# Mutating an antibody Fv against mite allergen Blo t 21

The starting design was a 226-residue antibody Fv modelled against the helices of Blo t 21, an allergen of the mite Blomia tropicalis. Nothing was measured experimentally; all structures and binding effects were computational predictions.

Target sequence: LPVSNDNFRHEFDHMIVNTATQRFHEIEKFLLHITHEVDDLEKTGNKDEKARLLRELTVSEAFIEGSRGYFQRELKRTDLDLLEKFNFEAALATGDLLLKDLKALQKRVQDSE

Starting design: VH: QVQLVQSGAEVKKPGASVKVSCKASGYSYFINYIHWVRQAPGQGLEWMGYIFLGDDTAKYNEKFRGKATMTSDTSASTAYMELSSLRSDDTAVYYCARVVIISLHLDYWGQGTTVTVSS VL: DIVMTQSPSTLSASVGDRVTITCKASQDIGKYVAWYQQKPGKAPKLLISDASNRQSGVPSRFSGSGSGTEFTLTISSLQPDDFATYFCQQSLSFPLTFGQGTKLEIK

In silico complex, binder last:
């Protein structure tokens, strides 16, 4: 699909989706990276590492939840073009998958000794 | 350049409700997490919860669930907190604050709204 | 909930003194503590994040340290502007929780 016209509203919408998508990409990389760290934590019980991982997961969770709420509200608009609707739906779906994976890792970290 | 401006002081009778507002400068739509913190006279700070200014999604400190209701008006970049069934021990200064998304410390604070509940 | 316990509740000191305020967490919170200064009638002001990271514009006489369950805020040479109430806050997880505060008074 072609890129939207340059007008203030559409440009802001693209900026918001791009910002969330970039952060979701960073969170995805983070979750992939820390899987080994969680494996190690479950073996060692390192308390400093547990605190660090919990903090990073908590911050990531808050961002994903807030972004999901924003996209759900935006999808109720009647003035979205097809590209905007597709982008918001894709971002929402990405956030849902990330949140599921994040909560699973969060539980493992919380339960570690 | 975050700026948080709160509504003015309120005096209420027990049993009434009050709605406090917090207007935020919106430089990034996704970083407009507005936290609410209360401080009773001569007391410490209590975190009440936060609201995301996109859709009224809120996380509450369970201590305040049922007492506080957080909402927002995204078009006005304004968060609201309504306190219901007011009692004298709800007398406090209520602050809104903004958190940097990558940390859980509160770096920008509104000026506070004093709510006084007296018979 | 993570309970933050500050001591002392009130501290009397003179200009030029070195003062230390202590905060204890009910569980290991790593380095994830913040310190705030609050003057009467004003909102709290963030001084230090993540135990030791001084915020921009905060005088170098303020320092923080600690990890795990015990944390300190130190003012190396007390100035007249420093008489205020200080709060610690755990910044590990929700619900965010604060210490009860330490009122620093002129002796």
């Amino acid at each position: 699909l072609p890129v939207s016209n340059d007008n203030f509203r559409h440009e802001f919408d693209h900026m918001i989706v791009n910002t969330a998508t970039q952060r979701f990409h960073e969170i995805e990389k983070f979750l992939l990276h820390i899987t080994h760290e969680v494996d190690d934590l479950e073996k060692t019980g390192n308390k400093d590492e547990k605190a660090r991982l919990l903090r990073e997961l908590t911050v990531s969770e808050a961002f994903i939840e807030g972004s999901r709420g924003y996209f759900q509200r935006e999808l109720k608009r009647t003035d979205l073009d097809l590209l905007e609707k597709f982008n918001f739906e894709a971002a929402l779906a990405t956030g849902d998958l990330l949140l599921k994976d994040l909560k699973a890792l969060q539980k493992r970290v919380q339960d570690s000794e | 350049q975050v700026q948080l401006v709160q509504s003015g002081a309120e005096v209420k009778k027990p049993g009434a409700s009050v709605k406090v507002s917090c207007k935020a400068s919106g430089y990034s739509y996704f970083i407009n997490y507005i936290h609410w913190v209360r401080q009773a006279p001569g007391q410490g700070l209590e975190w009440m919860g936060y609201i995301f200014l996109g859709d009224d999604t809120a996380k509450y400190n369970e201590k305040f669930r049922g007492k506080a209701t957080m909402t927002s008006d995204t078009s006005a970049s304004t968060a609201y907190m309504e306190l219901s069934s007011l009692r004298s021990d709800d007398t406090a200064v209520y602050y809104c604050a903004r958190v940097v998304i990558i940390s859980l410390h509160l770096d920008y604070w509104g000026q506070g709204t004093t709510v006084t509940v007296s018979s | 909930d993570i309970v933050m316990t500050q001591s002392p509740s009130t501290l009397s000191a003179s200009v030029g003194d070195r003062v230390t305020i202590t905060c204890k967490a009910s569980q290991d919170i790593g380095k994830y503590v913040a310190w705030y200064q609050q003057k009467p009638g004003k909102a709290p002001k963030l001084l230090i994040s993540d135990a030791s990271n001084r915020q921009s514009g905060v005088p170098s006489r303020f320092s923080g340290s600690g990890s795990g369950t015990e944390f300190t805020l130190t003012i190396s040479s007390l100035q007249p502007d420093d008489f205020a109430t200080y709060f610690c806050q755990q910044s590990l997880s929700f619900p965010l929780t604060f210490g009860q505060g330490t009122k620093l008074e002129i002796k």

Numbering is sequential along each chain. Binder residues carry HC (heavy chain) or LC (light chain), and untagged residues belong to the target.

At one end of the site, HC Phe30 rested against Ile16, Thr19 and Tyr70, HC Phe52 covered Gly66 and Tyr70, and HC Asp55 met Gly69. Centrally, HC Tyr33 hydrogen-bonded to the backbone of Ala62 and Phe63, and HC Leu104 lay across Arg55, Thr58 and Val59. The light chain surrounded Arg55, with a salt bridge from LC Asp50, a backbone hydrogen bond from LC Ser91, and packing from LC Tyr32 and LC Leu92.

## Mutant 1

HC p.Asp55Asn + HC p.Thr57Lys + HC p.Ile101Val ranked worse than the starting design, which remained the current lead. HC Asp55 had leaned on Gly69, HC Thr57 had only brushed it, and HC Ile101 had lacked a steady partner. The mutant could not be placed reliably, so any effect of the more positive CDR-H2 stayed unresolved.

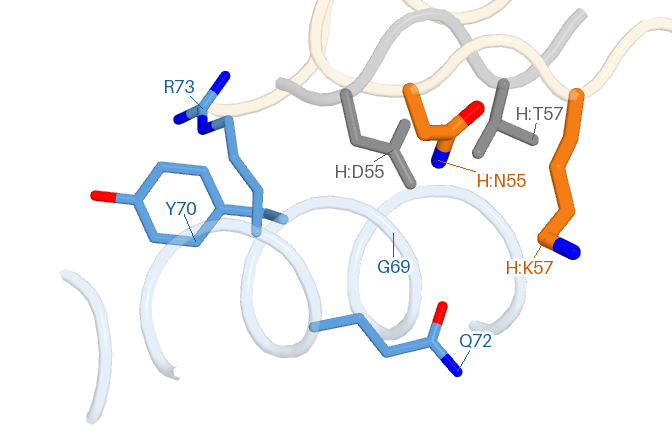
HC p.Asp55Asn + HC p.Thr57Lys, with old side chains gray, new ones orange, and target Gly69, Tyr70, Gln72 and Arg73 blue. Each close-up shows one of several predicted models, with close polar atoms joined by dashes; the text counts only contacts that most of the models share.

## Mutant 2

With HC p.Phe52Asn + HC p.Ile102Leu + HC p.Ser103Glu, predicted affinity decreased. A small amide replaced the ring over Gly66 and Tyr70, and two CDR-H3 residues with only glancing contacts changed. No dependable structure emerged to explain the loss.

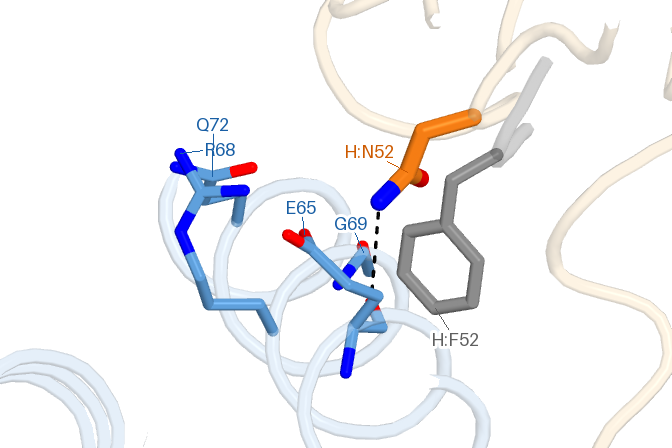
HC p.Phe52Asn near target Glu65, Arg68, Gly69 and Gln72, with the old binder superposed on the new pose.

## Mutant 3

HC p.Phe52Asn + HC p.Ile102Phe + LC p.Ser93His was inferior by the score. HC Ile102 had grazed Arg23 and Val59, and LC Ser93 had grazed Thr58. Rings there may have been too bulky, but the pose was uncertain and no mutation was isolated.

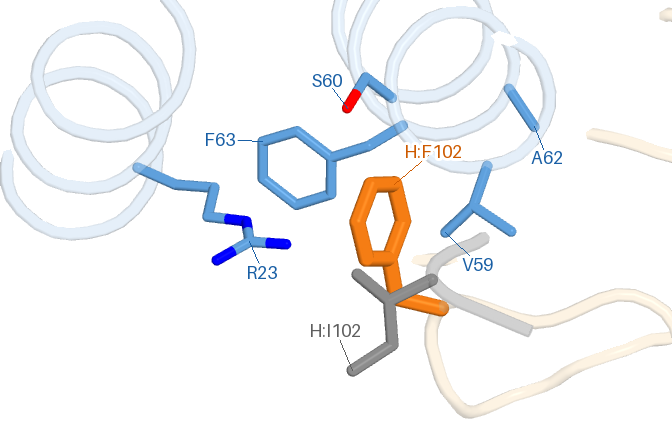
HC p.Ile102Phe near target Arg23, Val59 and Phe63, with the old binder overlaid on the new pose.

## Mutant 4

Predicted affinity decreased for HC p.Val100Asn + HC p.Ser103Glu + LC p.Phe94Gln. The LC Phe94 ring had sat against Thr58, whereas HC Val100 had made no lasting target contact. All three replacements were more polar, but without a trustworthy pose the cause stayed open.

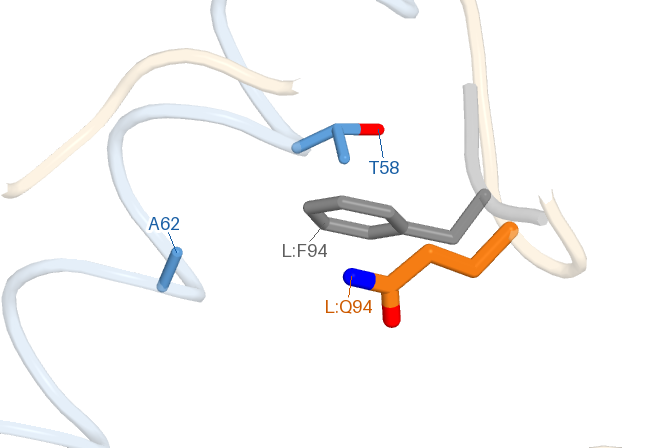
LC p.Phe94Gln beside target Thr58 and Ala62.

## Mutant 5

HC p.Phe30Thr + HC p.Gly54Gln + LC p.Leu92Asp ranked worse. It removed the ring against Ile16, Thr19 and Tyr70 and the leucine against Ala51 and Arg55. Losing nonpolar surface at both ends of the site was a plausible cause, although the new contacts were unreliable.

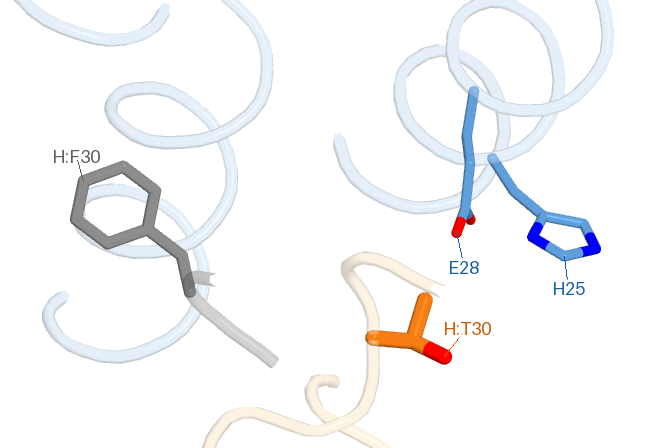
HC p.Phe30Thr near target His25 and Glu28, with the old binder superposed on the new pose.

## Mutant 6

By the score, HC p.Phe30Trp + HC p.Tyr33Trp + HC p.Leu104Tyr was inferior to the current lead. Three contacting side chains grew, and HC Tyr33, which had bonded to the target backbone, lost its hydroxyl. Crowding may have contributed, but the complex was too uncertain to show it.

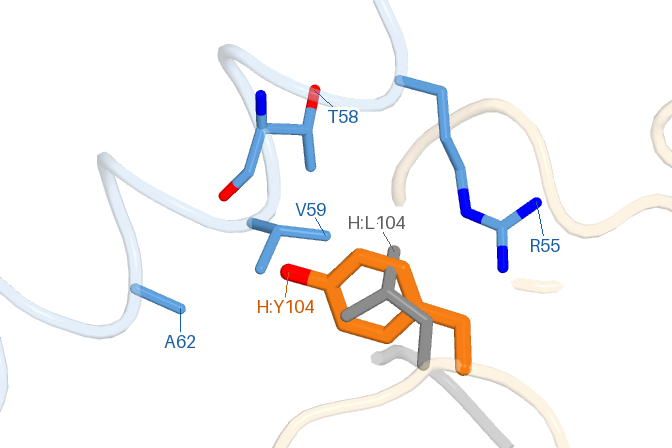
HC p.Leu104Tyr beside target Arg55, Thr58, Val59 and Ala62.

## Mutant 7

HC p.Gly54Asn + HC p.Ile102Leu + HC p.Ser103Glu left predicted affinity about unchanged and was not kept. The original residues had only skimmed the target: HC Gly54 at Tyr70 and Arg73, HC Ile102 at Arg23 and Val59, and HC Ser103 at Arg55. Perhaps there was little to lose, though the mutant's placement was doubtful.

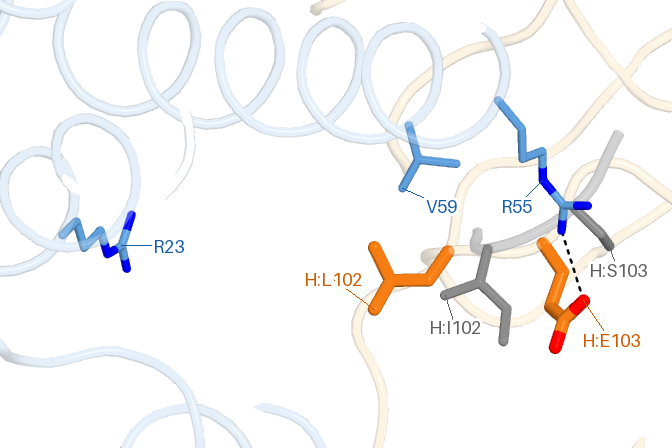
HC p.Ile102Leu + HC p.Ser103Glu beside target Arg23, Arg55 and Val59.

## Mutant 8

HC p.Gly54Asn + HC p.Asp55Asn + HC p.Ile102Leu ranked about level with the current lead, which was retained. HC Asn54 met Tyr70 and made a backbone hydrogen bond with Arg73. HC Asn55 reached beyond Gly69 to Tyr70 and Arg73 and bonded to the Gly66 backbone, while HC Leu102 settled on Val59.

Among other gains, HC Asp56 formed a salt bridge with Arg73, but LC Ser91 lost its bond to Arg55. That loss, or the cost of stripping water from polar groups, may have cancelled the added contacts.

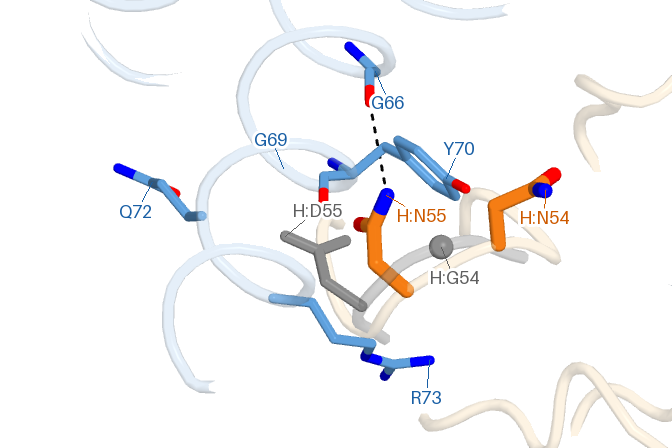
HC p.Gly54Asn + HC p.Asp55Asn beside target Gly66, Gly69, Tyr70 and Arg73.

## Mutant 9

HC p.Phe52Asn + HC p.Gly54Asn + HC p.Ser103Glu was roughly equivalent by the score and was set aside. Its pose was unresolved, but the result suggested that the ring over Gly66 and Tyr70 was dispensable in some combinations.

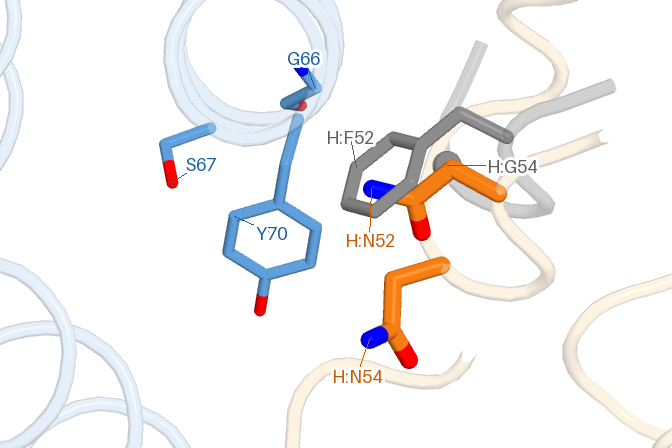
HC p.Phe52Asn + HC p.Gly54Asn beside target Gly66, Ser67 and Tyr70.

## Mutant 10

HC p.Tyr29Pro + HC p.Phe52Asn + HC p.Ile102Leu decreased predicted affinity. HC Tyr29 had scarcely reached Ile16, so little direct contact was at stake there. Proline restricts the backbone and might have disturbed CDR-H1, but no reliable model supported this.

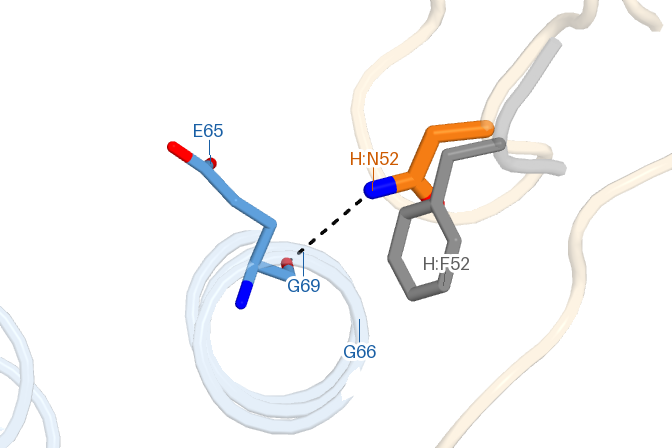
HC p.Phe52Asn near target Glu65, Gly66 and Gly69, with the old binder overlaid on the new pose.

## Mutant 11

HC p.Tyr29Phe + LC p.Asp50Trp + LC p.Phe94Ser ranked worse, leaving the starting design as the current lead. Tryptophan could not reproduce the LC Asp50 salt bridge to Arg55, and serine offered Thr58 much less surface than LC Phe94 had. Either loss could have mattered; the new arrangement was uncertain.

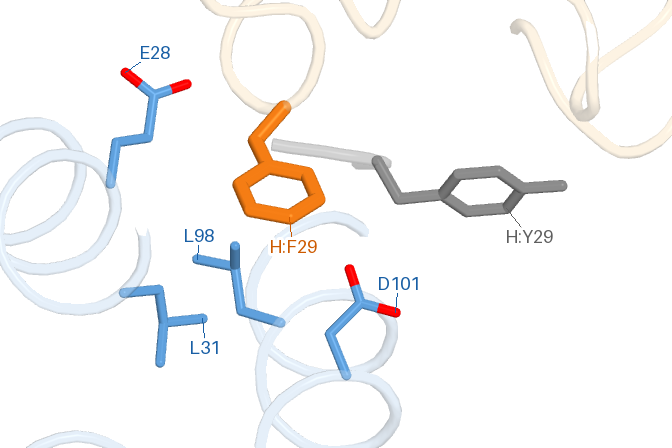
HC p.Tyr29Phe near target Glu28, Leu31, Leu98 and Asp101, with the old binder superposed on the new pose.

## Mutant 12

With HC p.Phe52Asn + HC p.Asp55Asn + HC p.His105Ala, predicted affinity increased greatly, and this mutant became the current lead. HC Asn52 exchanged the ring's packing against Gly66 and Tyr70 for a hydrogen bond to the Glu65 backbone. HC Asn55 stayed on Gly69 and added packing and a hydrogen bond with Gln72. Glycines leave a helix backbone accessible, which may have suited small, neutral amides.

Neither HC His105 nor HC Ala105 steadily touched the target, yet HC Ile102 gained a backbone hydrogen bond with Arg55, suggesting that CDR-H3 had shifted. Each asparagine had appeared earlier in mutants that gained nothing, so their pairing, the alanine, or both could have been responsible.

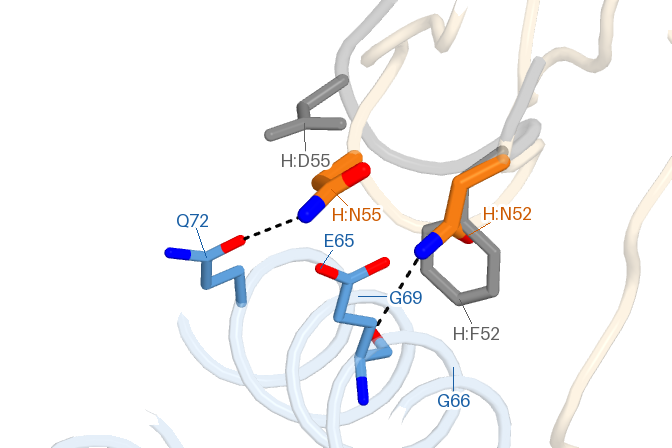
HC p.Phe52Asn + HC p.Asp55Asn near target Glu65, Gly66, Gly69 and Gln72, with the old binder overlaid on the new pose.

## Mutant 13

HC p.Tyr29Ser + HC p.Ile101Val + LC p.Ser93Thr was slightly superior by the score and was carried forward. HC Val101 sat against Ala62, which isoleucine had only brushed. Where serine had grazed Thr58, LC Thr93 hydrogen-bonded to it and touched Leu54, consistent with threonine offering both a hydroxyl and a methyl. Either change may have helped. HC position 29 had no stable contact before or after.

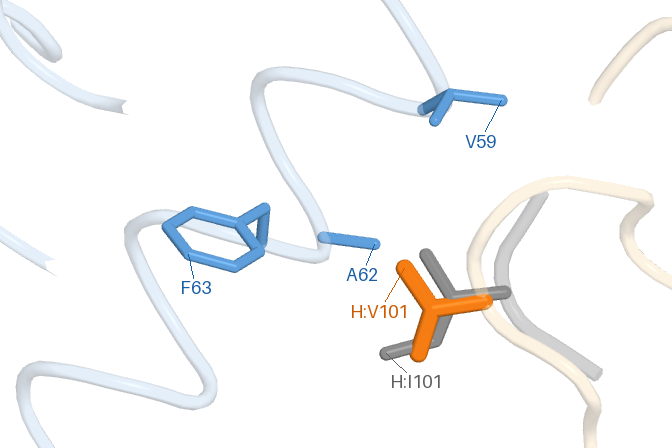
HC p.Ile101Val beside target Val59, Ala62 and Phe63.

## Mutant 14

HC p.Ser28Asp + HC p.Gly54Asn + LC p.Phe94Arg ranked far worse than the current lead. HC Asn54 turned glycine's faint contacts into packing against Gly69 and Tyr70 and a hydrogen bond to Arg73. LC Arg94 traded the ring's Thr58 contact for a salt bridge with Glu61, while HC position 28 stayed unengaged.

HC Lys59 gained salt bridges with Glu61 and Glu65 but approached the like-charged Lys103. Packing was lost between HC Phe30 and Ile16, HC Asn55 and Gln72, and HC Leu104 and Val59. The new polar contacts may have come at the expense of the existing fit.

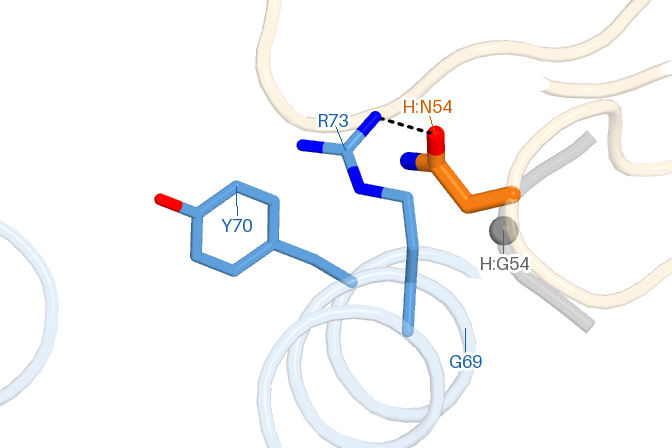
HC p.Gly54Asn beside target Gly69, Tyr70 and Arg73.

## Mutant 15

Predicted affinity decreased sharply with HC p.Ile31Val + HC p.Gly54Asn + LC p.Phe94Arg. HC Ile31 had lain against Phe63 and Gly66, and the shorter valine's contacts could not be established. The two mutations shared with mutant 14 came under suspicion, but neither was isolated.

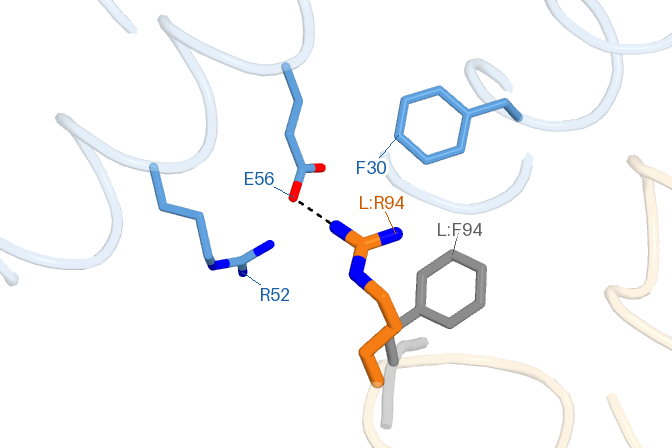
LC p.Phe94Arg near target Phe30, Arg52 and Glu56, with the old binder superposed on the new pose.

## Mutant 16

HC p.Ile102Glu + HC p.Ser103Glu + LC p.Phe94Arg ranked slightly better and became the current lead. HC Glu102 kept the backbone hydrogen bond with Arg55, and HC Glu103, like serine, only grazed that residue. Neither formed a salt bridge.

LC Arg94 again gave up Thr58 to pair with Glu61. HC Tyr33 gained contact with Glu65, and HC Lys59 formed a salt bridge to it while nearing Lys103. Better charge matching with these target glutamates may have helped. The arginine was evidently tolerated here, which shifted suspicion for mutants 14 and 15 toward HC Asn54.

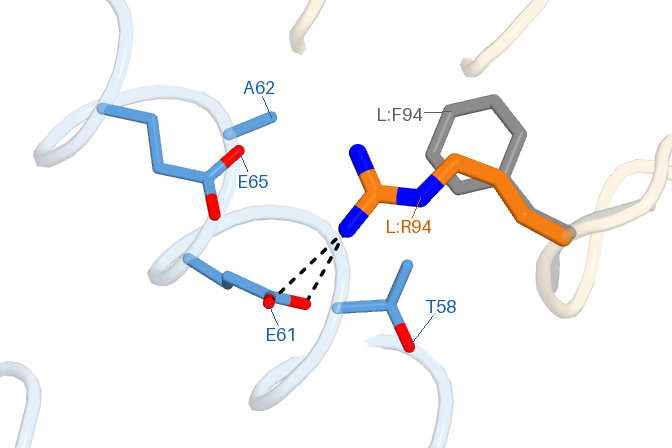
LC p.Phe94Arg beside target Thr58, Glu61, Ala62 and Glu65.

## Mutant 17

HC p.Ile31Val + HC p.Gly54Asn + HC p.Asp107Gly was far inferior by the score and was dropped. HC Val31 kept Phe63 but lost Gly66, HC Asn54 again engaged Gly69, Tyr70 and Arg73, and HC position 107 had no steady contact in either form.

HC Glu102 gained a salt bridge with Arg23, and HC Phe30 picked up Thr19 and Ala20 but left Tyr70. Glu65 lost its packing with HC Tyr33 and its hydrogen bond from HC Tyr50. As in mutant 14, a side chain at HC position 54 may have displaced more useful contacts.

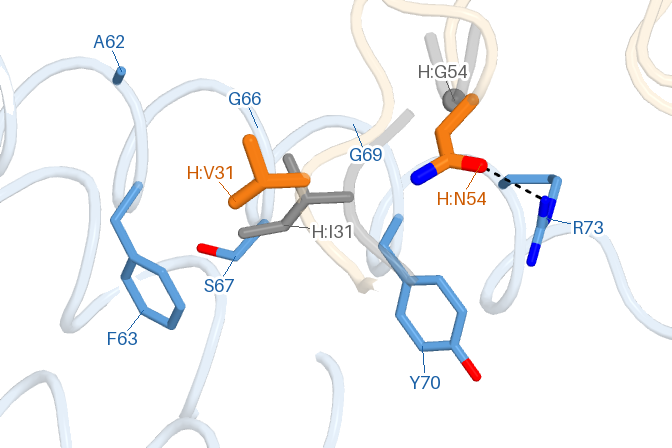
HC p.Ile31Val + HC p.Gly54Asn beside target Phe63, Gly66, Gly69, Tyr70 and Arg73.

## Final design and what the predictions favor

Mutant 16 was the best overall, combining the mutations of mutants 12, 13 and 16. It ranked far better than the starting design, and its interface was predicted with confidence.

Final design: VH: QVQLVQSGAEVKKPGASVKVSCKASGYSSFINYIHWVRQAPGQGLEWMGYINLGNDTAKYNEKFRGKATMTSDTSASTAYMELSSLRSDDTAVYYCARVVVEELALDYWGQGTTVTVSS VL: DIVMTQSPSTLSASVGDRVTITCKASQDIGKYVAWYQQKPGKAPKLLISDASNRQSGVPSRFSGSGSGTEFTLTISSLQPDDFATYFCQQSLTRPLTFGQGTKLEIK

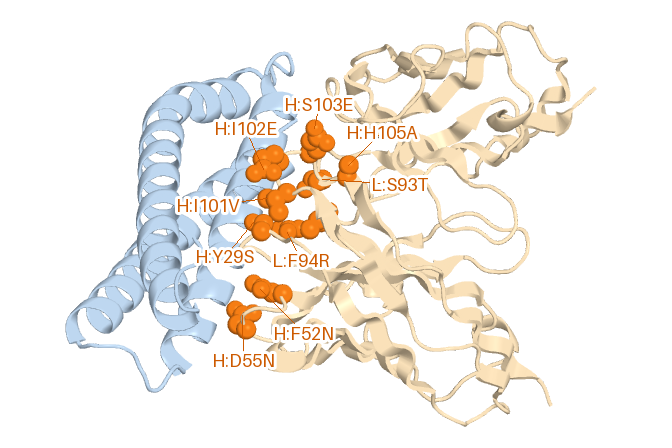
The whole final complex, with the target pale blue, the binder pale orange, and side chains that differ from the start as orange spheres.

The predictions favor nonpolar side chains on the target's hydrophobic surface: HC Phe30 and HC Ile31 over the patch around Ile16, Phe63 and Tyr70, HC Val101 on Ala62, HC Leu104 on Thr58 and Val59, and LC Leu92 on Ala51 and Leu54. Along the helix from Ala62 to Gln72, they favor neutral hydrogen bonders, namely HC Tyr33, HC Tyr50, HC Asn52 and HC Asn55. The asparagines' predicted benefit appeared only together and with HC Ala105.

Charged target residues are best met by opposite charges in these models: LC Asp50 for Arg55, supported by LC Tyr32, and LC Arg94 and HC Lys59 for Glu61 and Glu65. A small hydroxyl residue, LC Thr93, suits Thr58.

The cautions are inferences, since mutations always came in groups. The predictions argue against removing the salt-bridge partner of Arg55, making the hydrophobic contacts at both ends polar, or enlarging several contact residues at once. They also favor keeping HC Gly54: asparagine there added local contacts, but mutants carrying it ranked level at best, and far worse once its CDR-H2 neighbors were both asparagine.